The surface covered by the binder combined exposed β-strands with one face of a helix, where hydrophobic side chains lay among many acidic ones. It belonged to the UPF0473 protein IV68_GL000491 from Weissella, and its partner was a 63-residue minibinder. Every structure and every effect on binding described here was computed, not measured.

Target sequence: MNDEQDIITLYDENGDEELFEVLFTFHNDDYNRDYIIVYPAGADPDEGTVDMYPFIFNAPKEDDGTEGTFDEIEDDAEFAMVEAALNQYLDEMDAKD

Starting binder sequence: SESSDYRIYWRLRPDEEGRRRVVAIIISEGGRARAVSLAELIRFLEENPELAARPPFRKVLEQ

Co-folded model of the target and the binder:
Amino acid sequence: MNDEQDIITLYDENGDEELFEVLFTFHNDDYNRDYIIVYPAGADPDEGTVDMYPFIFNAPKEDDGTEGTFDEIEDDAEFAMVEAALNQYLDEMDAKD
Amino acid sequence: SESSDYRIYWRLRPDEEGRRRVVAIIISEGGRARAVSLAELIRFLEENPELAARPPFRKVLEQ
Repeated sequence: MNDEQDIITLYDENGDEELFEVLFTFHNDDYNRDYIIVYPAGADPDEGTVDMYPFIFNAPKEDDGTEGTFDEIEDDAEFAMVEAALNQYLDEMDAKD
Repeated sequence: SESSDYRIYWRLRPDEEGRRRVVAIIISEGGRARAVSLAELIRFLEENPELAARPPFRKVLEQ
């Protein structure tokens, strides 16, 4: 099993690095896009208040060697769909407990 | 808009049963965050149809 945590880096307005851990990813065939949901590195997603950030994930092409990119979700229906995916993920995790 | 350094995200809190639930939609711009209703989010997206790509994003593989 590949259990390695994926970490992504964002840069703030001052150029400082912000690290995030991946909660999960998924694909939606209607939009034909991959999505990623992340939270600040070091936060405990099971405790207290936590902020979850969604992005469109554009995978790197194997033959061009890039790292891939993230885009902000610009469509309200798309944002609501991703929120529904997050809620489903949370329900599944709560059921395991 | 040319100034597109912002994020849109969810704030989660546990409910009485300990289940994590979305309690707010947040728009943060320049480090200043505000909670918005769905109507406000829709209006925000309509007013900012050119959300900037996030080129400094990169995946860091943990060994």

The binder's first strand paired with the target backbone at Val50 and Met52, while a strand near its C-terminus paired with target Ile7 and Thr9. Each step edited the baseline, meaning the best design so far, and was compared with it.

The first edit, p.Arg11Tyr, was worth a look because it greatly impaired predicted binding. Binder Arg11 had rested against target Thr49 and formed a salt bridge with Asp51, whereas the variant could not be placed reliably on the target. Tyrosine has no positive charge to offer an aspartate, which may explain the loss.

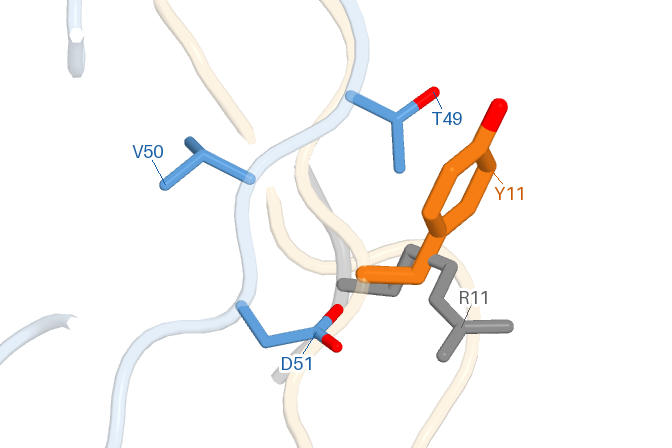
Overlay of p.Arg11Tyr near target Thr49 and Asp51, with the old side chain gray, the new one orange and target residues blue. Dashes in these pictures mark polar contacts in a single prediction; only those that persist from model to model count as bonds in the text.

For the p.Leu12Trp variant, predicted affinity declined steeply. Binder Leu12 had hydrogen-bonded through its backbone to target Val50 and tucked its side chain against Met52 and Leu90. With tryptophan, no convincing complex emerged. The indole ring is hydrophobic too, but was probably too bulky for this space.

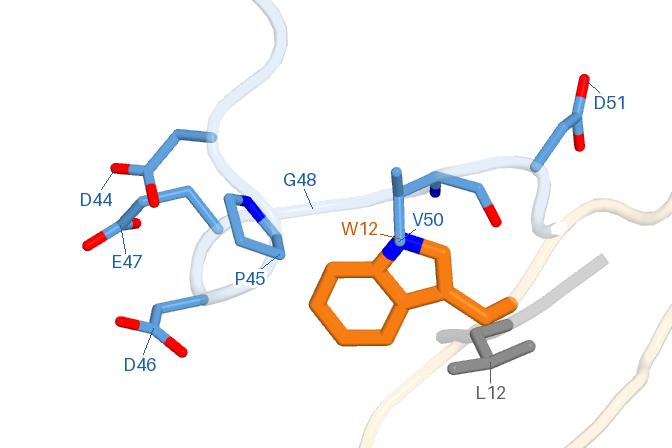
Overlay of p.Leu12Trp near target Pro45, Asp46 and Val50.

Together, p.Ile8Met, p.Tyr9Met, p.Arg11Asn and p.Leu45Met made what was likely a far poorer binder than the baseline. On the target, the original residues had touched Phe79, Tyr53, Asp51 and Glu74, respectively. The variant's placement was uncertain. Losing an aromatic ring and a salt bridge could both have mattered, but their effects could not be separated.

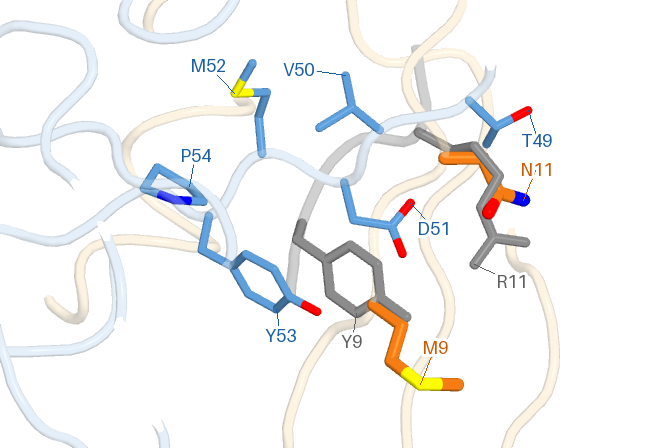
Overlay of p.Tyr9Met and p.Arg11Asn near target Thr49, Asp51 and Tyr53.

The binder bearing p.Arg20Val was predicted to stick far worse than the baseline and had no dependable binding mode. Binder Arg20, on the second strand, had paired with target Asp46 while leaning on Leu90. Arginine offers both a long aliphatic stem and a charged tip, and short, neutral valine presumably replaced neither.

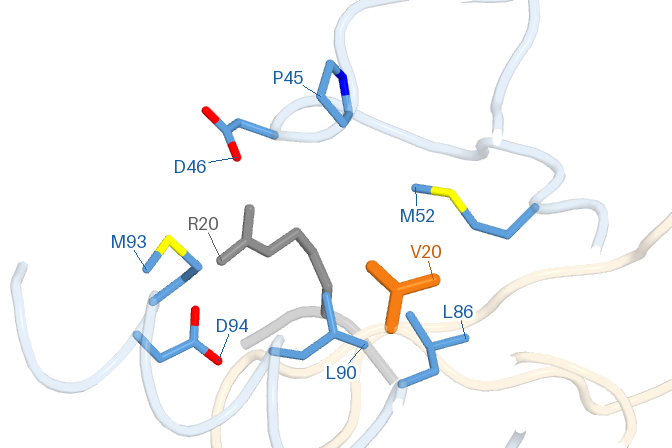
Overlay of p.Arg20Val near target Asp46, Leu90 and Asp94.

The p.Leu12Arg edit merited attention because it severely impaired modelled binding, leaving the complex unresolved. Although the target was acidic overall, binder position 12 faced its nonpolar Met52 and Leu90. A long, charged side chain probably fitted poorly there, a reminder to consider a residue's neighbours before the target's net charge.

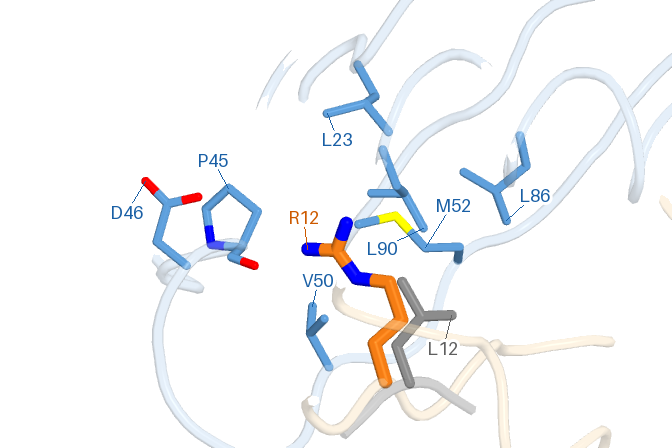
Overlay of p.Leu12Arg near target Val50, Met52 and Leu90.

For the variant with p.Leu12Asn and p.Leu45Gln, computed affinity fell sharply. The binder's Leu12 had met target Met52 and Leu90, and its helical Leu45 had met target Glu74. Both became polar amides, which are costly to bury without hydrogen-bond partners. No reliable arrangement resulted, and either edit could have been responsible.

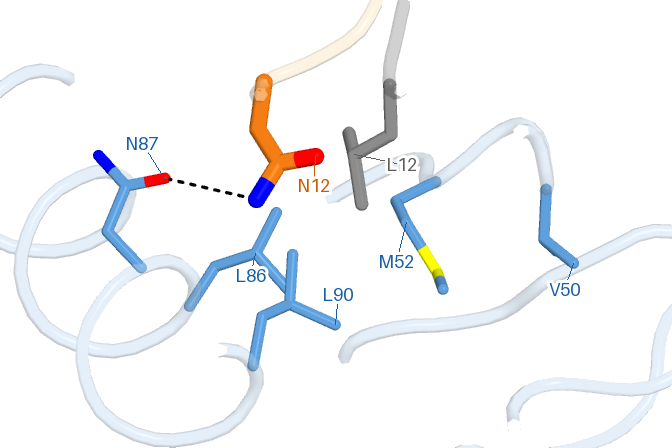
The p.Leu12Asn edit beside target Met52, Leu86 and Leu90.

With p.Tyr9Val, the design was expected to be a much poorer binder than the baseline. Binder Tyr9 had lain against target Asp51 and Tyr53, while valine's contacts could not be assigned with confidence. Valine generally suits a strand, so the likelier problem was the loss of the ring's reach and broad surface.

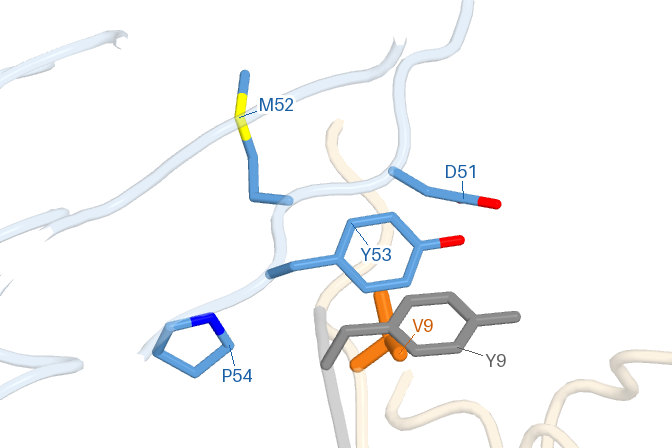
The p.Tyr9Val edit beside target Asp51 and Tyr53.

The binder bearing p.Arg20Ile and p.Lys59Ile was predicted to stick worse than the baseline. Its Arg20 and Lys59 had formed salt bridges with target Asp46 and Asp6, respectively. Isoleucine could supply neither, and the variant lacked a trustworthy fit, although the cost of each edit remained unknown.

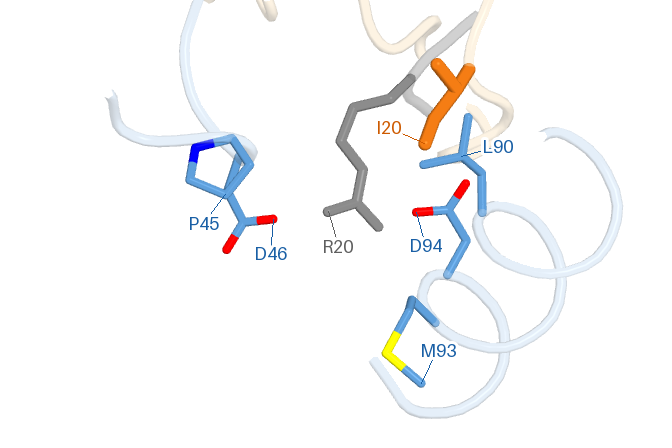
Overlay of p.Arg20Ile near target Asp46, Leu90 and Met93.

The p.Arg7Lys edit was instructive because it impaired predicted binding while preserving charge. Binder Arg7 had bridged to target Glu18 and rested on Tyr53, but the lysine variant could not be positioned with confidence. Lysine may have covered the aromatic ring less well than arginine did.

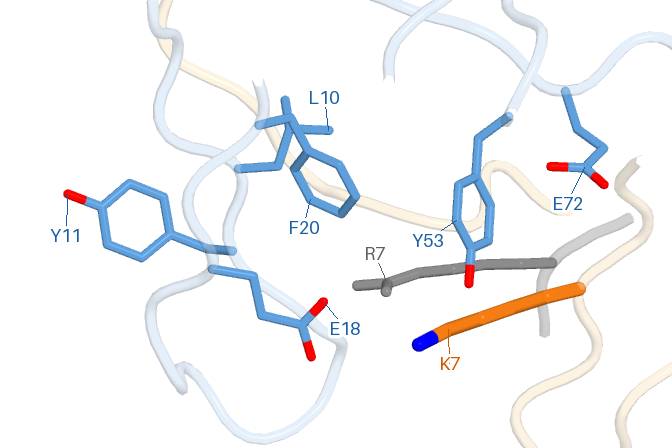
The p.Arg7Lys edit beside target Glu18 and Tyr53.

For the p.Leu12Val variant, predicted affinity improved, and it became the baseline. Binder Val12 kept the backbone bond to target Val50 and the contact with Met52, though not with Leu90. Nearby, binder Val22 reached target Leu86 and binder Arg20 gained a backbone hydrogen bond to target Asp94, while binder Trp10 lost touch with target Met52. Set against tryptophan, arginine and asparagine, valine suggested a preference for a compact, nonpolar, strand-forming residue.

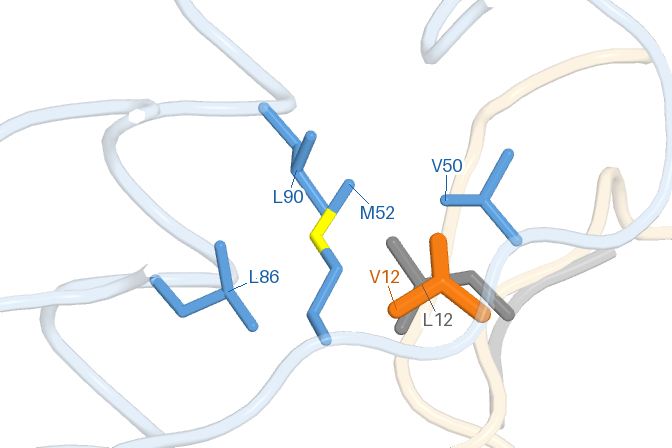
The p.Leu12Val edit beside target Val50, Met52 and Leu90.

Combining p.Arg7Leu, p.Tyr9Pro, p.Trp10Leu and p.Arg20Ala gave what was likely a far poorer binder than the baseline, with no credible placement. Binder Trp10 had spanned target Pro54, Phe79, Val82 and Leu86, and binder Arg20 had paired with target Asp46 and Asp94. Both shrank, the binder residues covering target Tyr53 changed, and proline could have distorted the strand, so no single cause stood out.

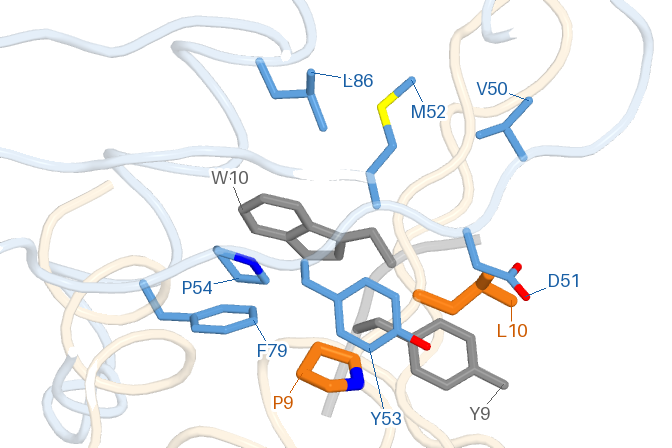
Overlay of p.Trp10Leu and p.Tyr9Pro near target Tyr53, Phe79 and Leu86.

The binder bearing p.Glu2Leu, p.Val22Ile, p.Ile42Arg and p.Lys59Ala was predicted to stick better than the baseline, and all four edits were carried forward. Binder Lys59 had by then lain against target Ile8 and Glu67. Alanine instead formed a backbone hydrogen bond with target Gly68 and touched Phe70, whose backbone now paired with binder Phe57.

Elsewhere, binder Leu2 only grazed target Glu13, binder Ile22 kept target Glu83 and Leu86 but lost Asn87, and binder Arg42 stayed against target Asp76. Added strand pairing was a plausible source of the gain, but no edit was tested alone.

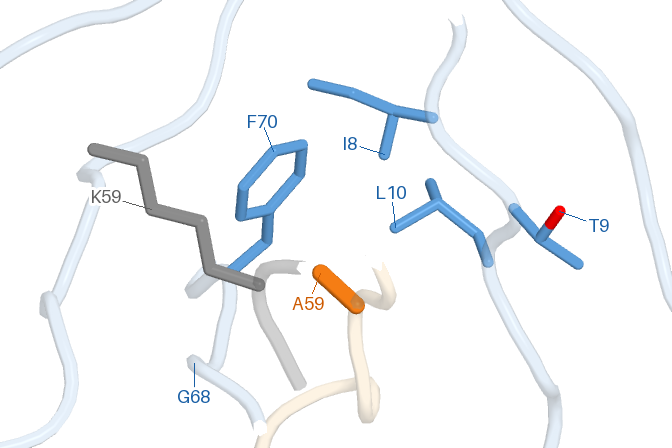
Overlay of p.Lys59Ala near target Ile8, Gly68 and Phe70.

The pair p.Arg7Leu and p.Leu61Phe deserved a look because it greatly improved predicted binding, and both edits joined the baseline. Binder Leu61 had touched only Ile8 on the target. Phenylalanine also reached target Phe57 and Phe70 and made a backbone bond with Thr66, apparently filling a hydrophobic patch more fully.

Binder Leu7 gave up the salt bridge to target Glu18 but stayed on Tyr53, and the binder's N-terminus settled against target Asp12, Asp16 and Glu17. The credit could not be divided, but alongside the lysine result this hinted that packing mattered more than charge at binder position 7.

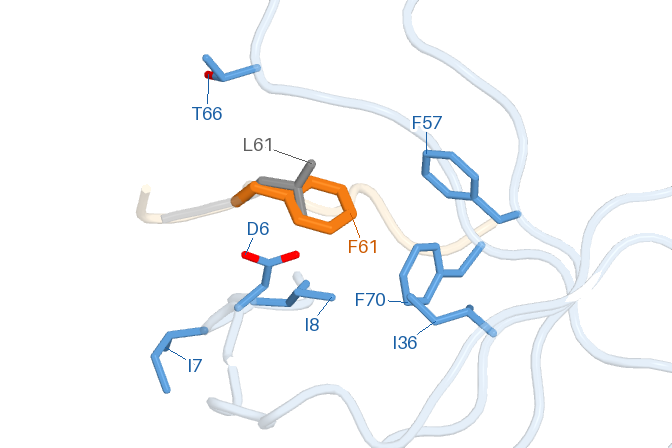
The p.Leu61Phe edit beside target Ile8, Phe57 and Phe70.

For the variant with p.Ile8Met and p.Phe61Leu, modelled affinity dropped heavily, and the binding mode became uncertain. One edit put flexible methionine where binder Ile8 had met target Phe79, and the other withdrew the ring from target Phe57 and Phe70. Earlier baselines had docked with Leu61, so that reversal may not have been the whole explanation.

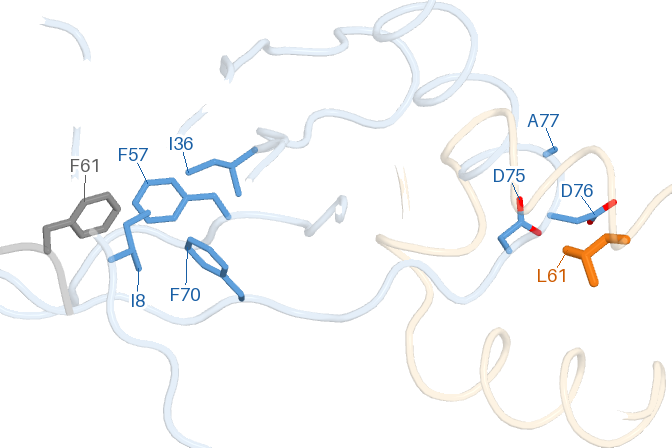
Overlay of p.Phe61Leu near target Ile8, Phe57 and Phe70.

With p.Tyr9Phe, p.Trp10Leu, p.Arg54Leu and p.Pro56Glu, the design was expected to be a far poorer binder than the baseline. Binder Phe9 preserved tyrosine's contacts. Binder Leu10 kept its backbone pairing but lost target Pro54, Val82 and the hydrogen bond to Glu83. In the binder's loop, Leu54 forfeited a salt bridge to target Glu72, and Glu56 left target Thr69 and Asp71. The penalty may have come from both regions.

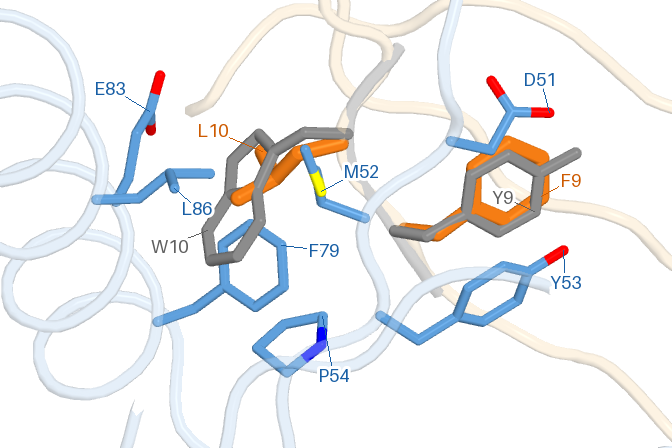
The p.Trp10Leu and p.Tyr9Phe edits beside target Tyr53, Phe79 and Glu83.

The binder bearing p.Arg13Val, p.Pro56Asp, p.Val60Glu and p.Phe61Val was predicted to stick much worse than the baseline. Its Val13 touched target Thr49 without arginine's hydrogen bond. Binder positions 56, 60 and 61 now merely brushed the surface, and their backbone bonds to target Thr9 and Thr66 disappeared. New negative charges facing an acidic partner, together with the missing ring, plausibly loosened this segment.

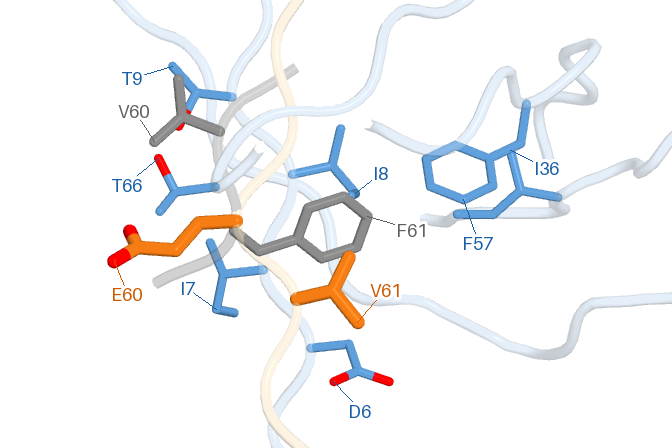
The p.Val60Glu and p.Phe61Val edits beside target Asp6, Ile8 and Thr9.

The combination of p.Trp10Leu and p.Arg20Ala was worth examining because it strongly impaired computed binding. Binder Trp10 had gripped the target helix around Phe79 and Leu86, while binder Arg20 had engaged target Asp46, Leu90, Met93 and Asp94. Neither replacement held a consistent contact, and the binder shifted position, suggesting that the original pair had helped anchor it.

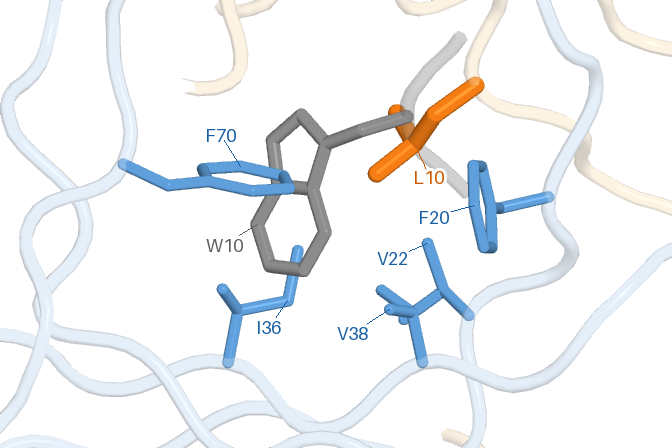
Overlay of p.Trp10Leu near target Phe20, Ile36 and Phe70.

The best design overall therefore carried p.Glu2Leu, p.Arg7Leu, p.Leu12Val, p.Val22Ile, p.Ile42Arg, p.Lys59Ala and p.Leu61Phe. It had a confidently modelled interface and ranked far above the start in predicted binding.

Final binder sequence: SLSSDYLIYWRVRPDEEGRRRIVAIIISEGGRARAVSLAELRRFLEENPELAARPPFRAVFEQ

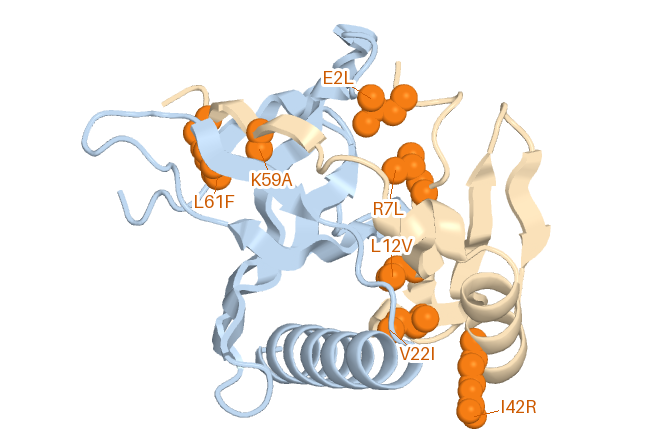
The whole final complex, with the target pale blue, the binder pale orange and side chains that differ from the start as orange spheres.

Against this target, the predictions favored backbone strand pairing supported by closely fitted side chains. On the binder's first strand, that meant an aromatic residue at position 9 against target Tyr53, tryptophan at 10 against the target helix, and compact valine at 12 beside target Met52. Arginine was favored at binder position 11, facing target Asp51, and at 20, between target Asp46 and Asp94. The best design also used leucine at 7, alanine at 59, valine at 60 and phenylalanine at 61, although these preferences, like that for tryptophan, rested on combined edits.

The predictions disfavored bulky or polar residues at binder position 12, lysine at 7, and removal of the ring at 9 or the charge at 11 or 20. They also argued against combinations that shrank binder Trp10 or Phe61, or placed acidic residues in and beside the binder's C-terminal strand.